Designing a minibinder against an alphaproteobacterial transcriptional regulator

The target is a transcriptional regulator from Alphaproteobacteria, possibly a single domain of it: MTTVSTICDTLGRRAIADRVGVGLTTVSNAATSNCFPAKWYILIKAMCDEEGIECPMYLFSFVASSPVNRQQCEAVPSSEDAA

The starting minibinder is: SNVEFVNVNFGDSRGEMREAAEDLLIAIRYTDAKMLIVRVITDSRKLFYEFRRRIRSRTKKPIIFIFIKRSLAELLANQ

Folding the sequences together gives this model.
């Protein structure tokens, strides 16, 4: 199953940070929340293509303004979260 | 993959709607997906239709748009 963490493990968090121009903490936060910023899509997709791995669009957040948990990048919100 | 799911979330802000539309249009140019299912989380039906129109006017990719009220999305996420 492809998650932000599995993509990060395969590509390398430092490589991602360098490519998108952010610190390692920002990449680690994306992995923890299982959610990449939408503006990273071009860059992450290109890296995934180079490695031959899947880059699902549901792992990217297109303008998140919800007060709910940061667990909301998946296709269907979990009904079990208390958030 | 042939079909991909995308979540888009903007409140009742036209600025956030426009930003989401541009970000999605860029992603559409690079995706290998042949069809998208786009869930649009917003409280504004008017902005949902404007978002849909903006996307449809600038791509021929088959897209299904699903309007989800933000209050419903928050309820589902909290359970």
């Amino acid at each position: 199953m492809t998650t932000v963490s599995t993509i990060c493990d395969t590509l390398g968090r430092r490589a991602i940070a360098d490519r998108v121009g952010v610190g390692l903490t920002t990449v680690s936060n994306a992995a923890t929340s299982n959610c990449f910023p939408a503006k990273w899509y071009i860059l992450i997709k290109a890296m995934c293509d180079e490695e031959g791995i899947e880059c699902p669009m549901y792992l990217f957040s297109f303008v998140a303004s919800s007060p709910v948990n940061r667990q909301q990048c998946e296709a269907v919100p979990s009904s079990e979260d208390a958030a | 993959s042939n079909v991909e799911f995308v979540n888009v979330n903007f409140g009742d802000s036209r600025g956030e709607m426009r930003e989401a539309a541009e970000d999605l249009l860029i992603a559409i140019r690079y995706t290998d997906a042949k069809m998208l299912i786009v869930r649009v989380i917003t409280d504004s039906r008017k902005l949902f239709y404007e978002f849909r129109r903006r996307i449809r006017s600038r791509t021929k990719k088959p897209i299904i748009f699903i309007f989800i009220k933000r209050s419903l999305a928050e309820l589902l996420a909290n359970q």

All structures and binding effects here are computed predictions, and none has been measured.

On the binder's first strand, Glu4 lies against target Met57 and hydrogen-bonds to its backbone. What happens on changing Glu4 to Asp? The candidate underperforms the starting design in silico. Asp4 keeps both interactions and adds target Pro56, while the binder shifts and its Leu36 meets Met57. These contacts do not explain the decline.

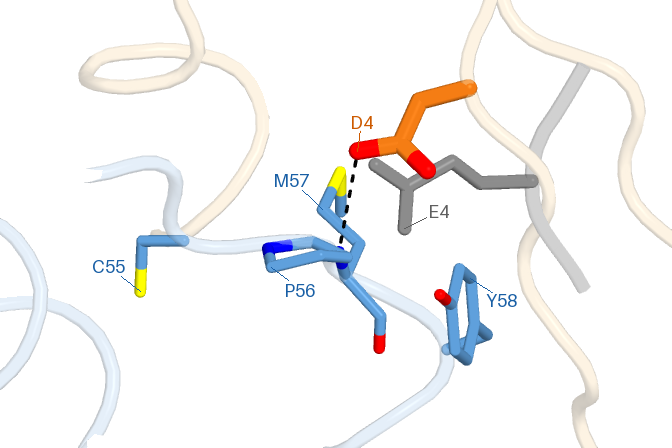
Binder Glu4 to Asp, with the old side chain in gray, the new one in orange, and target Cys55, Pro56, Met57 and Tyr58 in blue. Each close-up shows one of several predicted models, with close polar atoms joined by dashes; the discussion ignores those that don't recur across predictions.

Tyr30, on the binder's first helix, rests against target Ile42. How does Tyr30 to Asp fare? Predicted binding is much weaker. Asp30 still reaches Ile42, and the binder moves, with its Glu19 gaining a hydrogen bond to target Ser65. A small charged group is probably a poor substitute for an aromatic ring over a hydrophobic side chain.

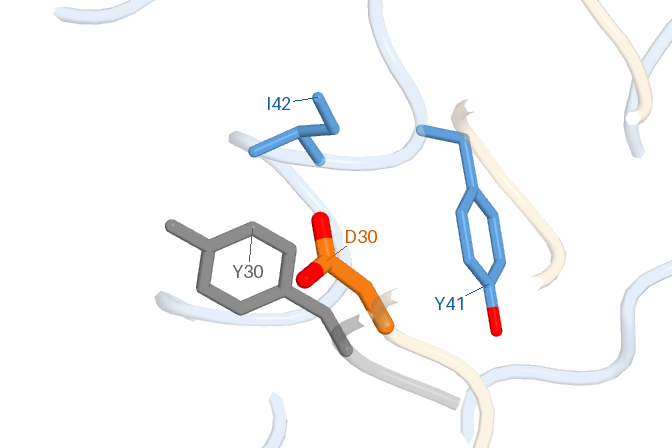
Binder Tyr30 to Asp, beside target Tyr41 and Ile42.

What about combining Glu4 to Asp, Phe5 to Val, Val6 to Ala and Ile26 to Leu? On the binder's first strand, Glu4 touches target Met57, Phe5 pairs its backbone with target Tyr58, and Val6 contacts target Met57 and Phe62. Binder Ile26, on the first helix, meets target Ile42. The candidate is a better predicted binder and becomes the running best, with all four mutations carried forward.

The old contacts survive, while Asp4 adds target Pro56 and Val5 now leans on Tyr58. The binder resettles: its Asn7 pairs backbones with Phe62, its Glu19 hydrogen-bonds to target Ser65, and its Leu36 reaches Met57. Smaller strand side chains may allow a closer fit, but no single mutation can be credited, and Asp4 alone was unfavorable.

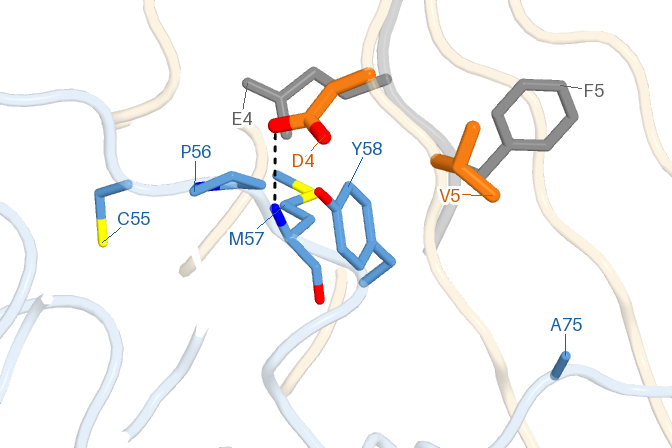
Binder Glu4 to Asp and Phe5 to Val, with target Cys55, Pro56, Met57, Tyr58 and Ala75.

Binder Tyr30 still covers target Ile42 in this new background. What does Tyr30 to Asp do here? It underperforms the running best in silico. Asp30 touches target Tyr41 and Ile42, but binder Leu26 loses Ile42 and binder Val5 loses its side-chain contact with target Tyr58. A decline in both backgrounds suggests that this patch prefers the ring to a carboxylate.

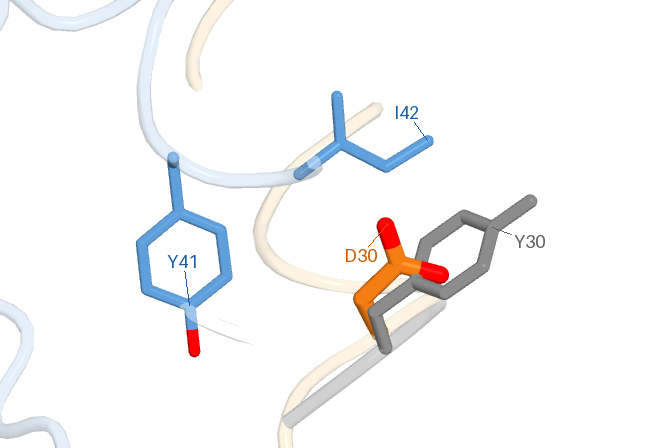
Binder Tyr30 to Asp in the updated design, near target Tyr41 and Ile42.

Leu76, on the binder's third helix, has no lasting contact with the target. What follows from Leu76 to Glu? Predicted binding is essentially unchanged, and the running best stays. Glu76 also remains clear of the target, which probably explains the tolerance, although binder Asn9 stops touching target Val63.

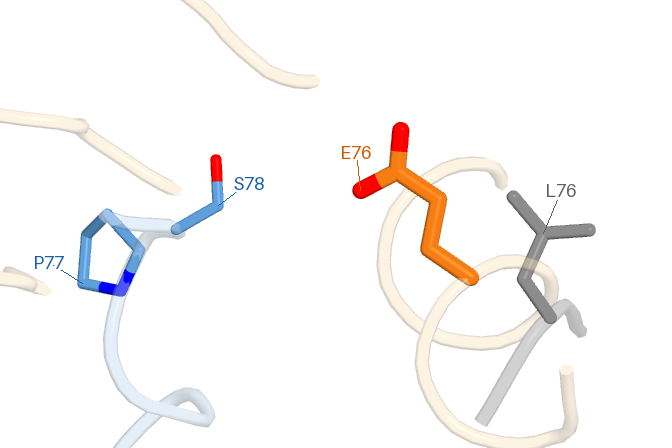
Binder Leu76 to Glu, with target Pro77 and Ser78.

On the binder's first helix, Ile28 only grazes target Met57. How does Ile28 to Leu compare? The candidate is a poorer predicted binder. Leu28 makes the same glancing contact, so the interface offers no explanation. The different branching might affect the binder's internal packing.

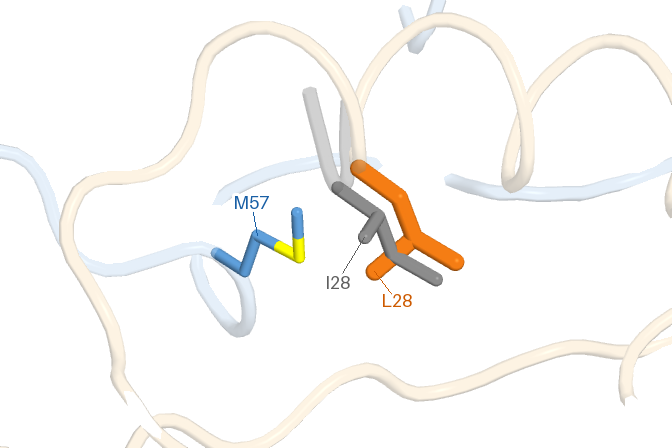
Binder Ile28 to Leu, near target Met57.

What is the effect of Asp4 to Val, Leu36 to Trp, Tyr49 to Val and Ile68 to Met together? Binder Asp4 contacts target Pro56 and Met57, and Leu36, on the second strand, also touches Met57. Binder Ile68, on the third strand, meets target Val76, while Tyr49, on the second helix, has no regular partner. Predicted binding is far weaker, and the candidate cannot be placed reliably on the target. Tryptophan may crowd Met57, and valine has no polar side chain to hydrogen-bond to its backbone, but the four effects cannot be separated.

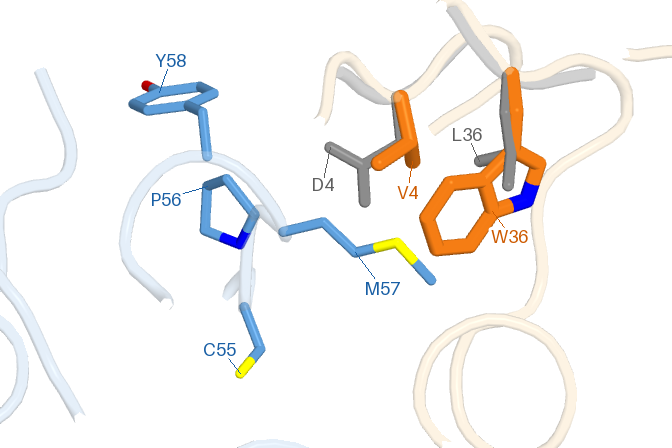
Binder Asp4 to Val and Leu36 to Trp, laid onto the earlier design's pose, with target Cys55, Pro56, Met57 and Tyr58.

Phe67, on the binder's third strand, brushes target Asp81. What does Phe67 to Lys bring? The candidate performs about the same in silico and is not kept. Lys67 forms no persistent target contact, not even a salt bridge with Asp81, so this end of the target seems to offer little grip.

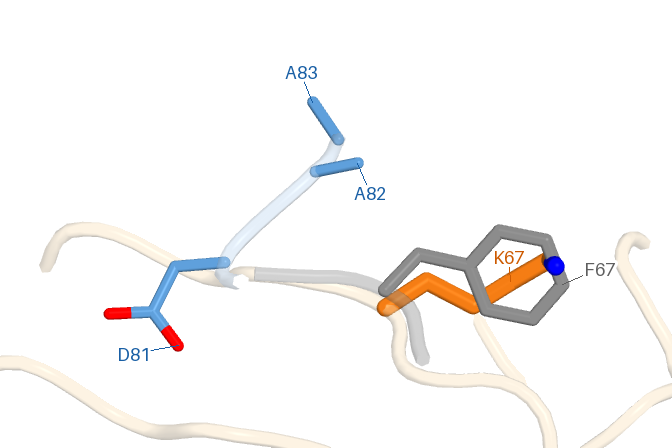
Binder Phe67 to Lys, with target Asp81, Ala82 and Ala83.

Asn9, on the binder's first strand, pairs its backbone with target Phe62, touches Val63 and hydrogen-bonds to Gln72. How does Asn9 to Gln turn out? It outperforms the running best in silico and takes its place. Gln9 retains only the backbone pairing, so the contacts do not account for the gain. Glutamine's greater preference for strands is one possible reason.

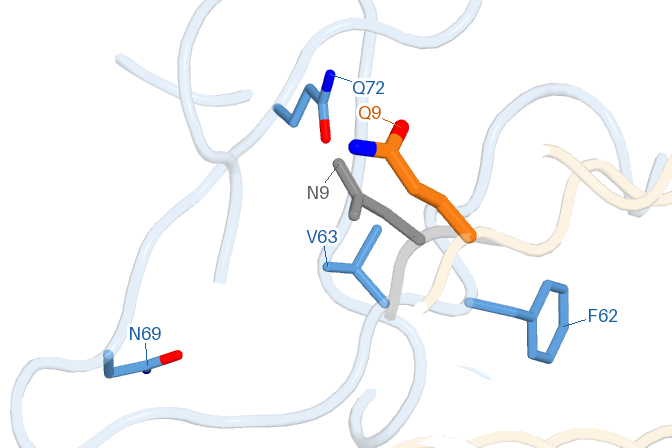
Binder Asn9 to Gln, with target Phe62, Val63, Asn69 and Gln72.

What results from Ala6 to Met, Glu16 to Asp, Ala27 to Asn and Glu74 to Met? Binder Ala6 sits against target Met57 and Phe62. On the binder's first helix, Ala27 meets those residues and target Tyr41, and Glu16 touches target Ala64. Binder Glu74, on the third helix, has no sustained contact. This is a much poorer predicted binder, with no dependable placement on the target. Enlarging both alanines could overfill a tight hydrophobic region, though neither change is tested alone.

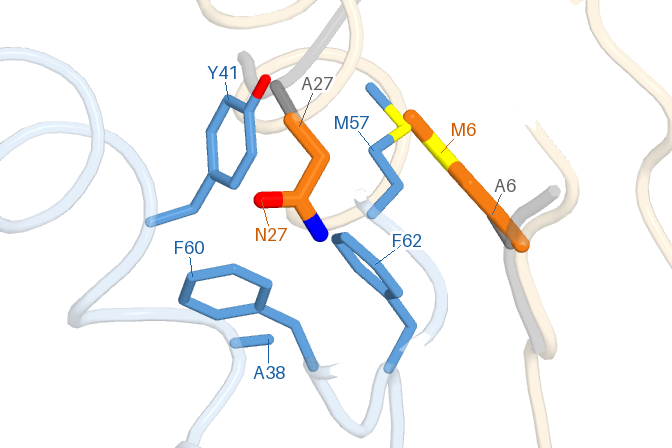
Binder Ala27 to Asn and Ala6 to Met, laid onto the earlier design's pose, with target Ala38, Tyr41, Met57, Phe60 and Phe62.

How does the binder respond to Leu36 to Glu, Arg70 to Leu, Glu74 to Ile and Ala77 to Phe? Its Leu36 touches target Met57, while the other three, on the third helix, do not regularly reach the target. The candidate underperforms badly in silico, and its binding position is uncertain. A charge beside Met57 is a plausible cause, but the added hydrophobic groups on the helix might also disturb the fold.

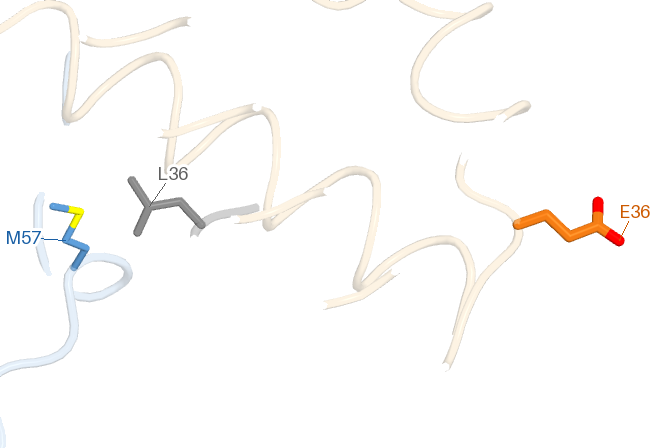
Binder Leu36 to Glu, laid onto the earlier design's pose, beside target Met57.

Leu24, on the binder's first helix, nestles against target Phe62. What comes of Leu24 to Tyr? Predicted binding is much weaker, and no trustworthy arrangement of the complex emerges. This lone mutation suggests that the space beside Phe62 cannot take a rigid ring with a polar hydroxyl.

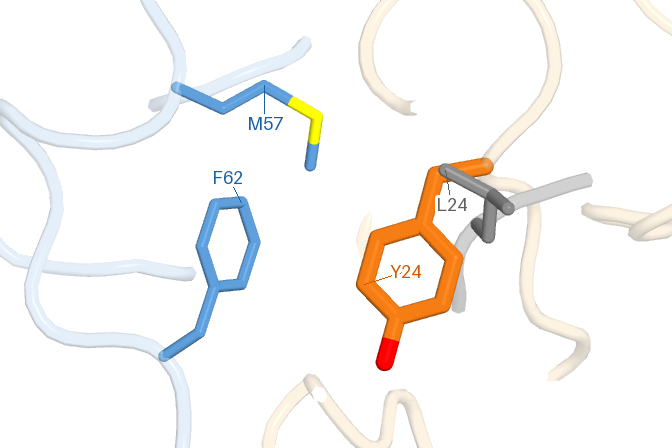
Binder Leu24 to Tyr, with target Met57 and Phe62.

What about Asp4 to Asn, Glu16 to Ile, Glu19 to Arg and Leu24 to Met? Binder Asp4 touches target Pro56 and Met57, Glu16 touches Ala64, and Leu24 touches Phe62. Binder Glu19, on the first helix, forms a salt bridge with target Lys39, contacts Ala64 and hydrogen-bonds to Ser65. The candidate is a far poorer predicted binder. Asn4 loses Pro56, Ile16 only skims Ala64, and Met24 reaches both Met57 and Phe62. Arg19 loses the salt bridge and the hydrogen bond. Its positive charge near Lys39 is a likely contributor, though it is not isolated.

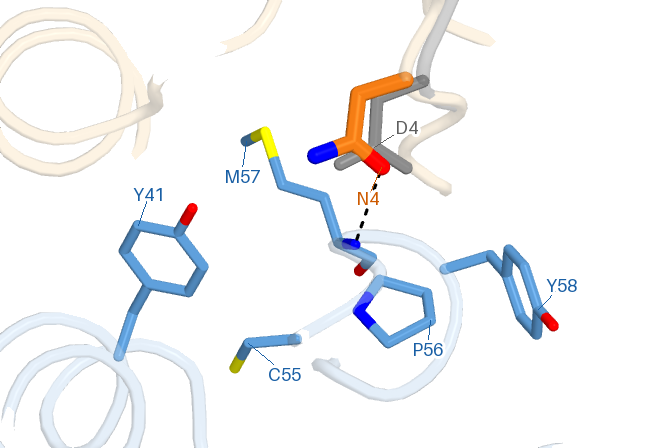
Binder Asp4 to Asn, with target Tyr41, Cys55, Pro56, Met57 and Tyr58.

Asp23, on the binder's first helix, also forms a salt bridge with target Lys39 and touches Ala38 and Phe62. What does Asp23 to Lys do? Predicted binding is far weaker. Lys23 keeps Ala38 and hydrogen-bonds to the backbone of target Val63, but neither it nor binder Glu19 now pairs with Lys39. Binder Asn7 also trades its backbone pairing with Phe62 for a hydrogen bond to the backbone of target Cys73. The charge reversal appears to unsettle both helix and strand.

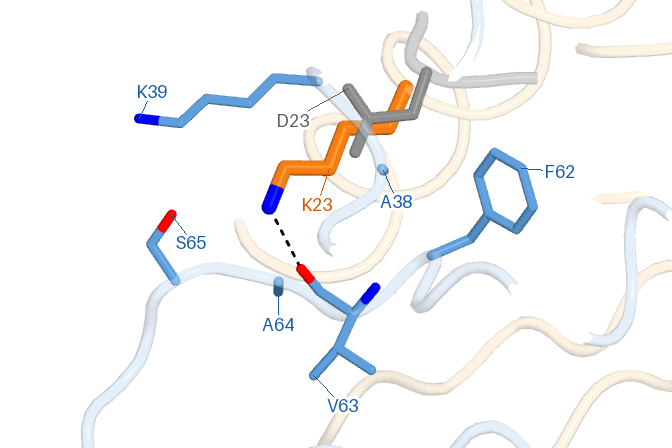
Binder Asp23 to Lys, with target Ala38, Lys39, Phe62, Val63, Ala64 and Ser65.

How do Asp4 to Asn, Glu19 to Met, Leu26 to Ala and Glu74 to Asp work together? Binder Asp4 meets target Pro56 and Met57, Glu19 engages Lys39, Ala64 and Ser65, and Leu26 covers Ile42, while binder Glu74 has no regular partner. The candidate underperforms by a wide margin in silico. Asn4 again loses Pro56, and Met19 lies against target Ala64, Pro67 and Val68 without the former polar bonds. Ala26 falls short of Ile42, and binder Leu36 leaves Met57. Asp74 stays away from the target. Lost charge pairing and lost hydrophobic cover may both contribute.

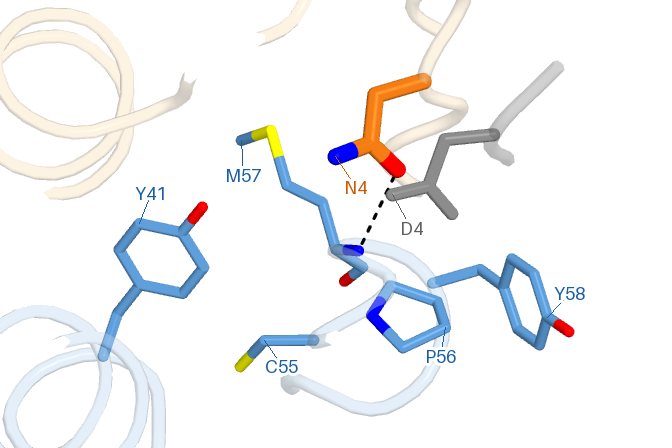
Binder Asp4 to Asn in this combination, near target Tyr41, Cys55, Pro56, Met57 and Tyr58.

Ala20, on the binder's first helix, makes only faint contact with target Phe62. What happens with Ala20 to Val? Predicted binding is stronger, and the candidate becomes the running best. Val20 fits against target Phe62, Val63 and Ala64, although binder Asp23 loses target Ala38. The extra methyl groups probably fill a hydrophobic gap that alanine left open.

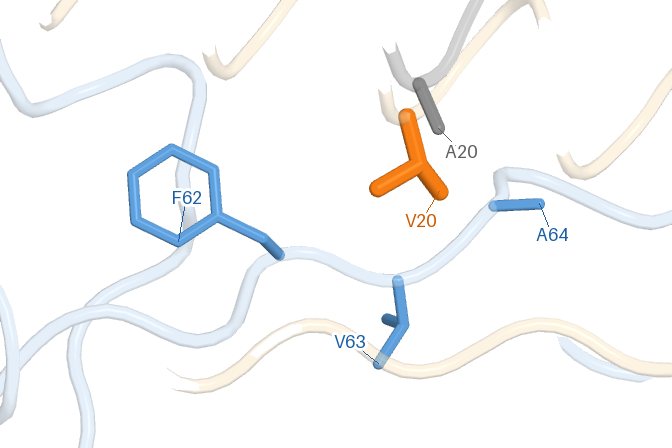
Binder Ala20 to Val, with target Phe62, Val63 and Ala64.

Binder Glu16 lies against target Ala64. How does Glu16 to Asp fare by itself? Predicted binding stays about level, so the mutation is not carried forward. Asp16 still touches Ala64, and binder Asp23 picks up target Phe62. Either length of acidic side chain seems to serve here.

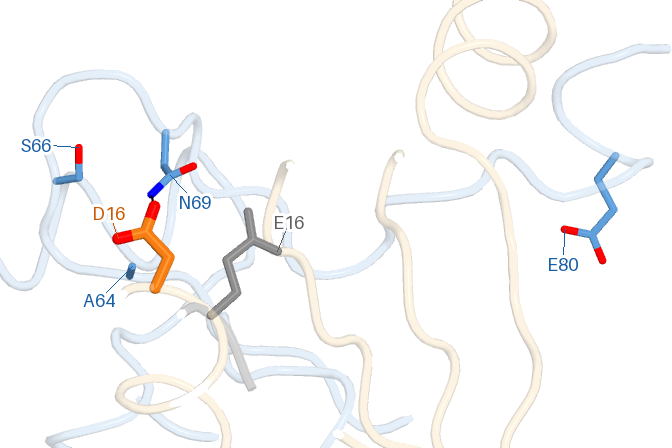
Binder Glu16 to Asp, with target Ala64, Ser66, Asn69 and Glu80.

What follows from Asp4 to Asn, Leu24 to Phe, Ala27 to Leu and Asp43 to Lys? Binder Asp4 touches target Pro56 and Met57, Leu24 meets Phe62, and Ala27 meets Tyr41, Met57 and Phe62. Binder Asp43 sits in a loop without a stable target contact. The candidate is a much poorer predicted binder and finds no reliable docking position. Added bulk at binder positions 24 and 27 may crowd Phe62, consistent with the Tyr24 result, though no one mutation can be blamed.

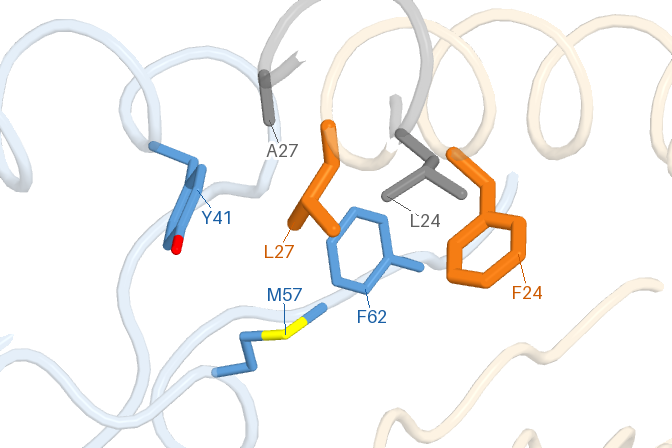
Binder Ala27 to Leu and Leu24 to Phe, with target Tyr41, Met57 and Phe62.

The best design overall carries Glu4 to Asp, Phe5 to Val, Val6 to Ala, Asn9 to Gln, Ala20 to Val and Ile26 to Leu. It is a far better predicted binder than the starting design, and its interface is modelled with confidence.

Its sequence is: SNVDVANVQFGDSRGEMREVAEDLLLAIRYTDAKMLIVRVITDSRKLFYEFRRRIRSRTKKPIIFIFIKRSLAELLANQ

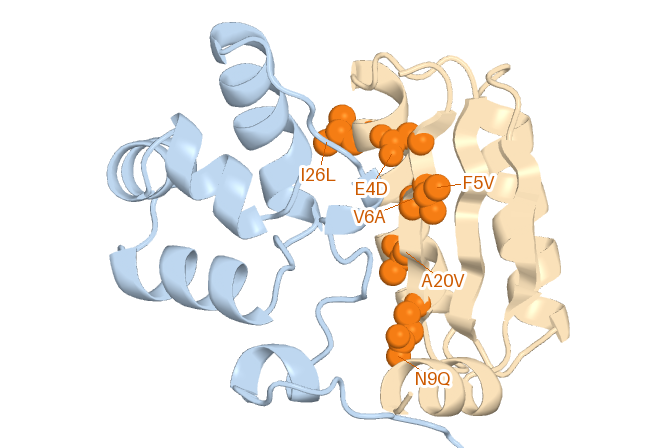
The final complex, with the target in pale blue, the binder in pale orange and the side chains that differ from the start as orange spheres.

The predictions favor a binder that lays a strand along the target and a helix beside it, both converging on target Met57 and Phe62. Binder Val5 pairs its backbone with target Tyr58, and binder Asn7 and Gln9 pair theirs with Phe62. Binder Asp4 hydrogen-bonds to the Met57 backbone, though it was favored only in combination.

Around Met57 and Phe62, the predictions favor small to medium hydrophobic side chains: binder Ala6, Val8, Val20, Leu24, Ala27 and Leu36. Position 20 gains from growing to valine, whereas tyrosine at 24 is strongly disfavored. Larger residues at 6, 27 and 36 also look risky, on evidence from combined mutations only. Target Ile42 appears to need hydrophobic cover from binder Leu26 and Tyr30, and aspartate at 30 is best avoided, as is leucine in place of binder Ile28.

Target Lys39 is best met by acidic residues at binder positions 19 and 23, with the clearest evidence against a positive charge at 23. Binder Asp32 makes a further salt bridge with target Lys45, but lies near the like-charged Asp49 and remains untested. The single substitutions at binder positions 16, 67 and 76 make little predicted difference.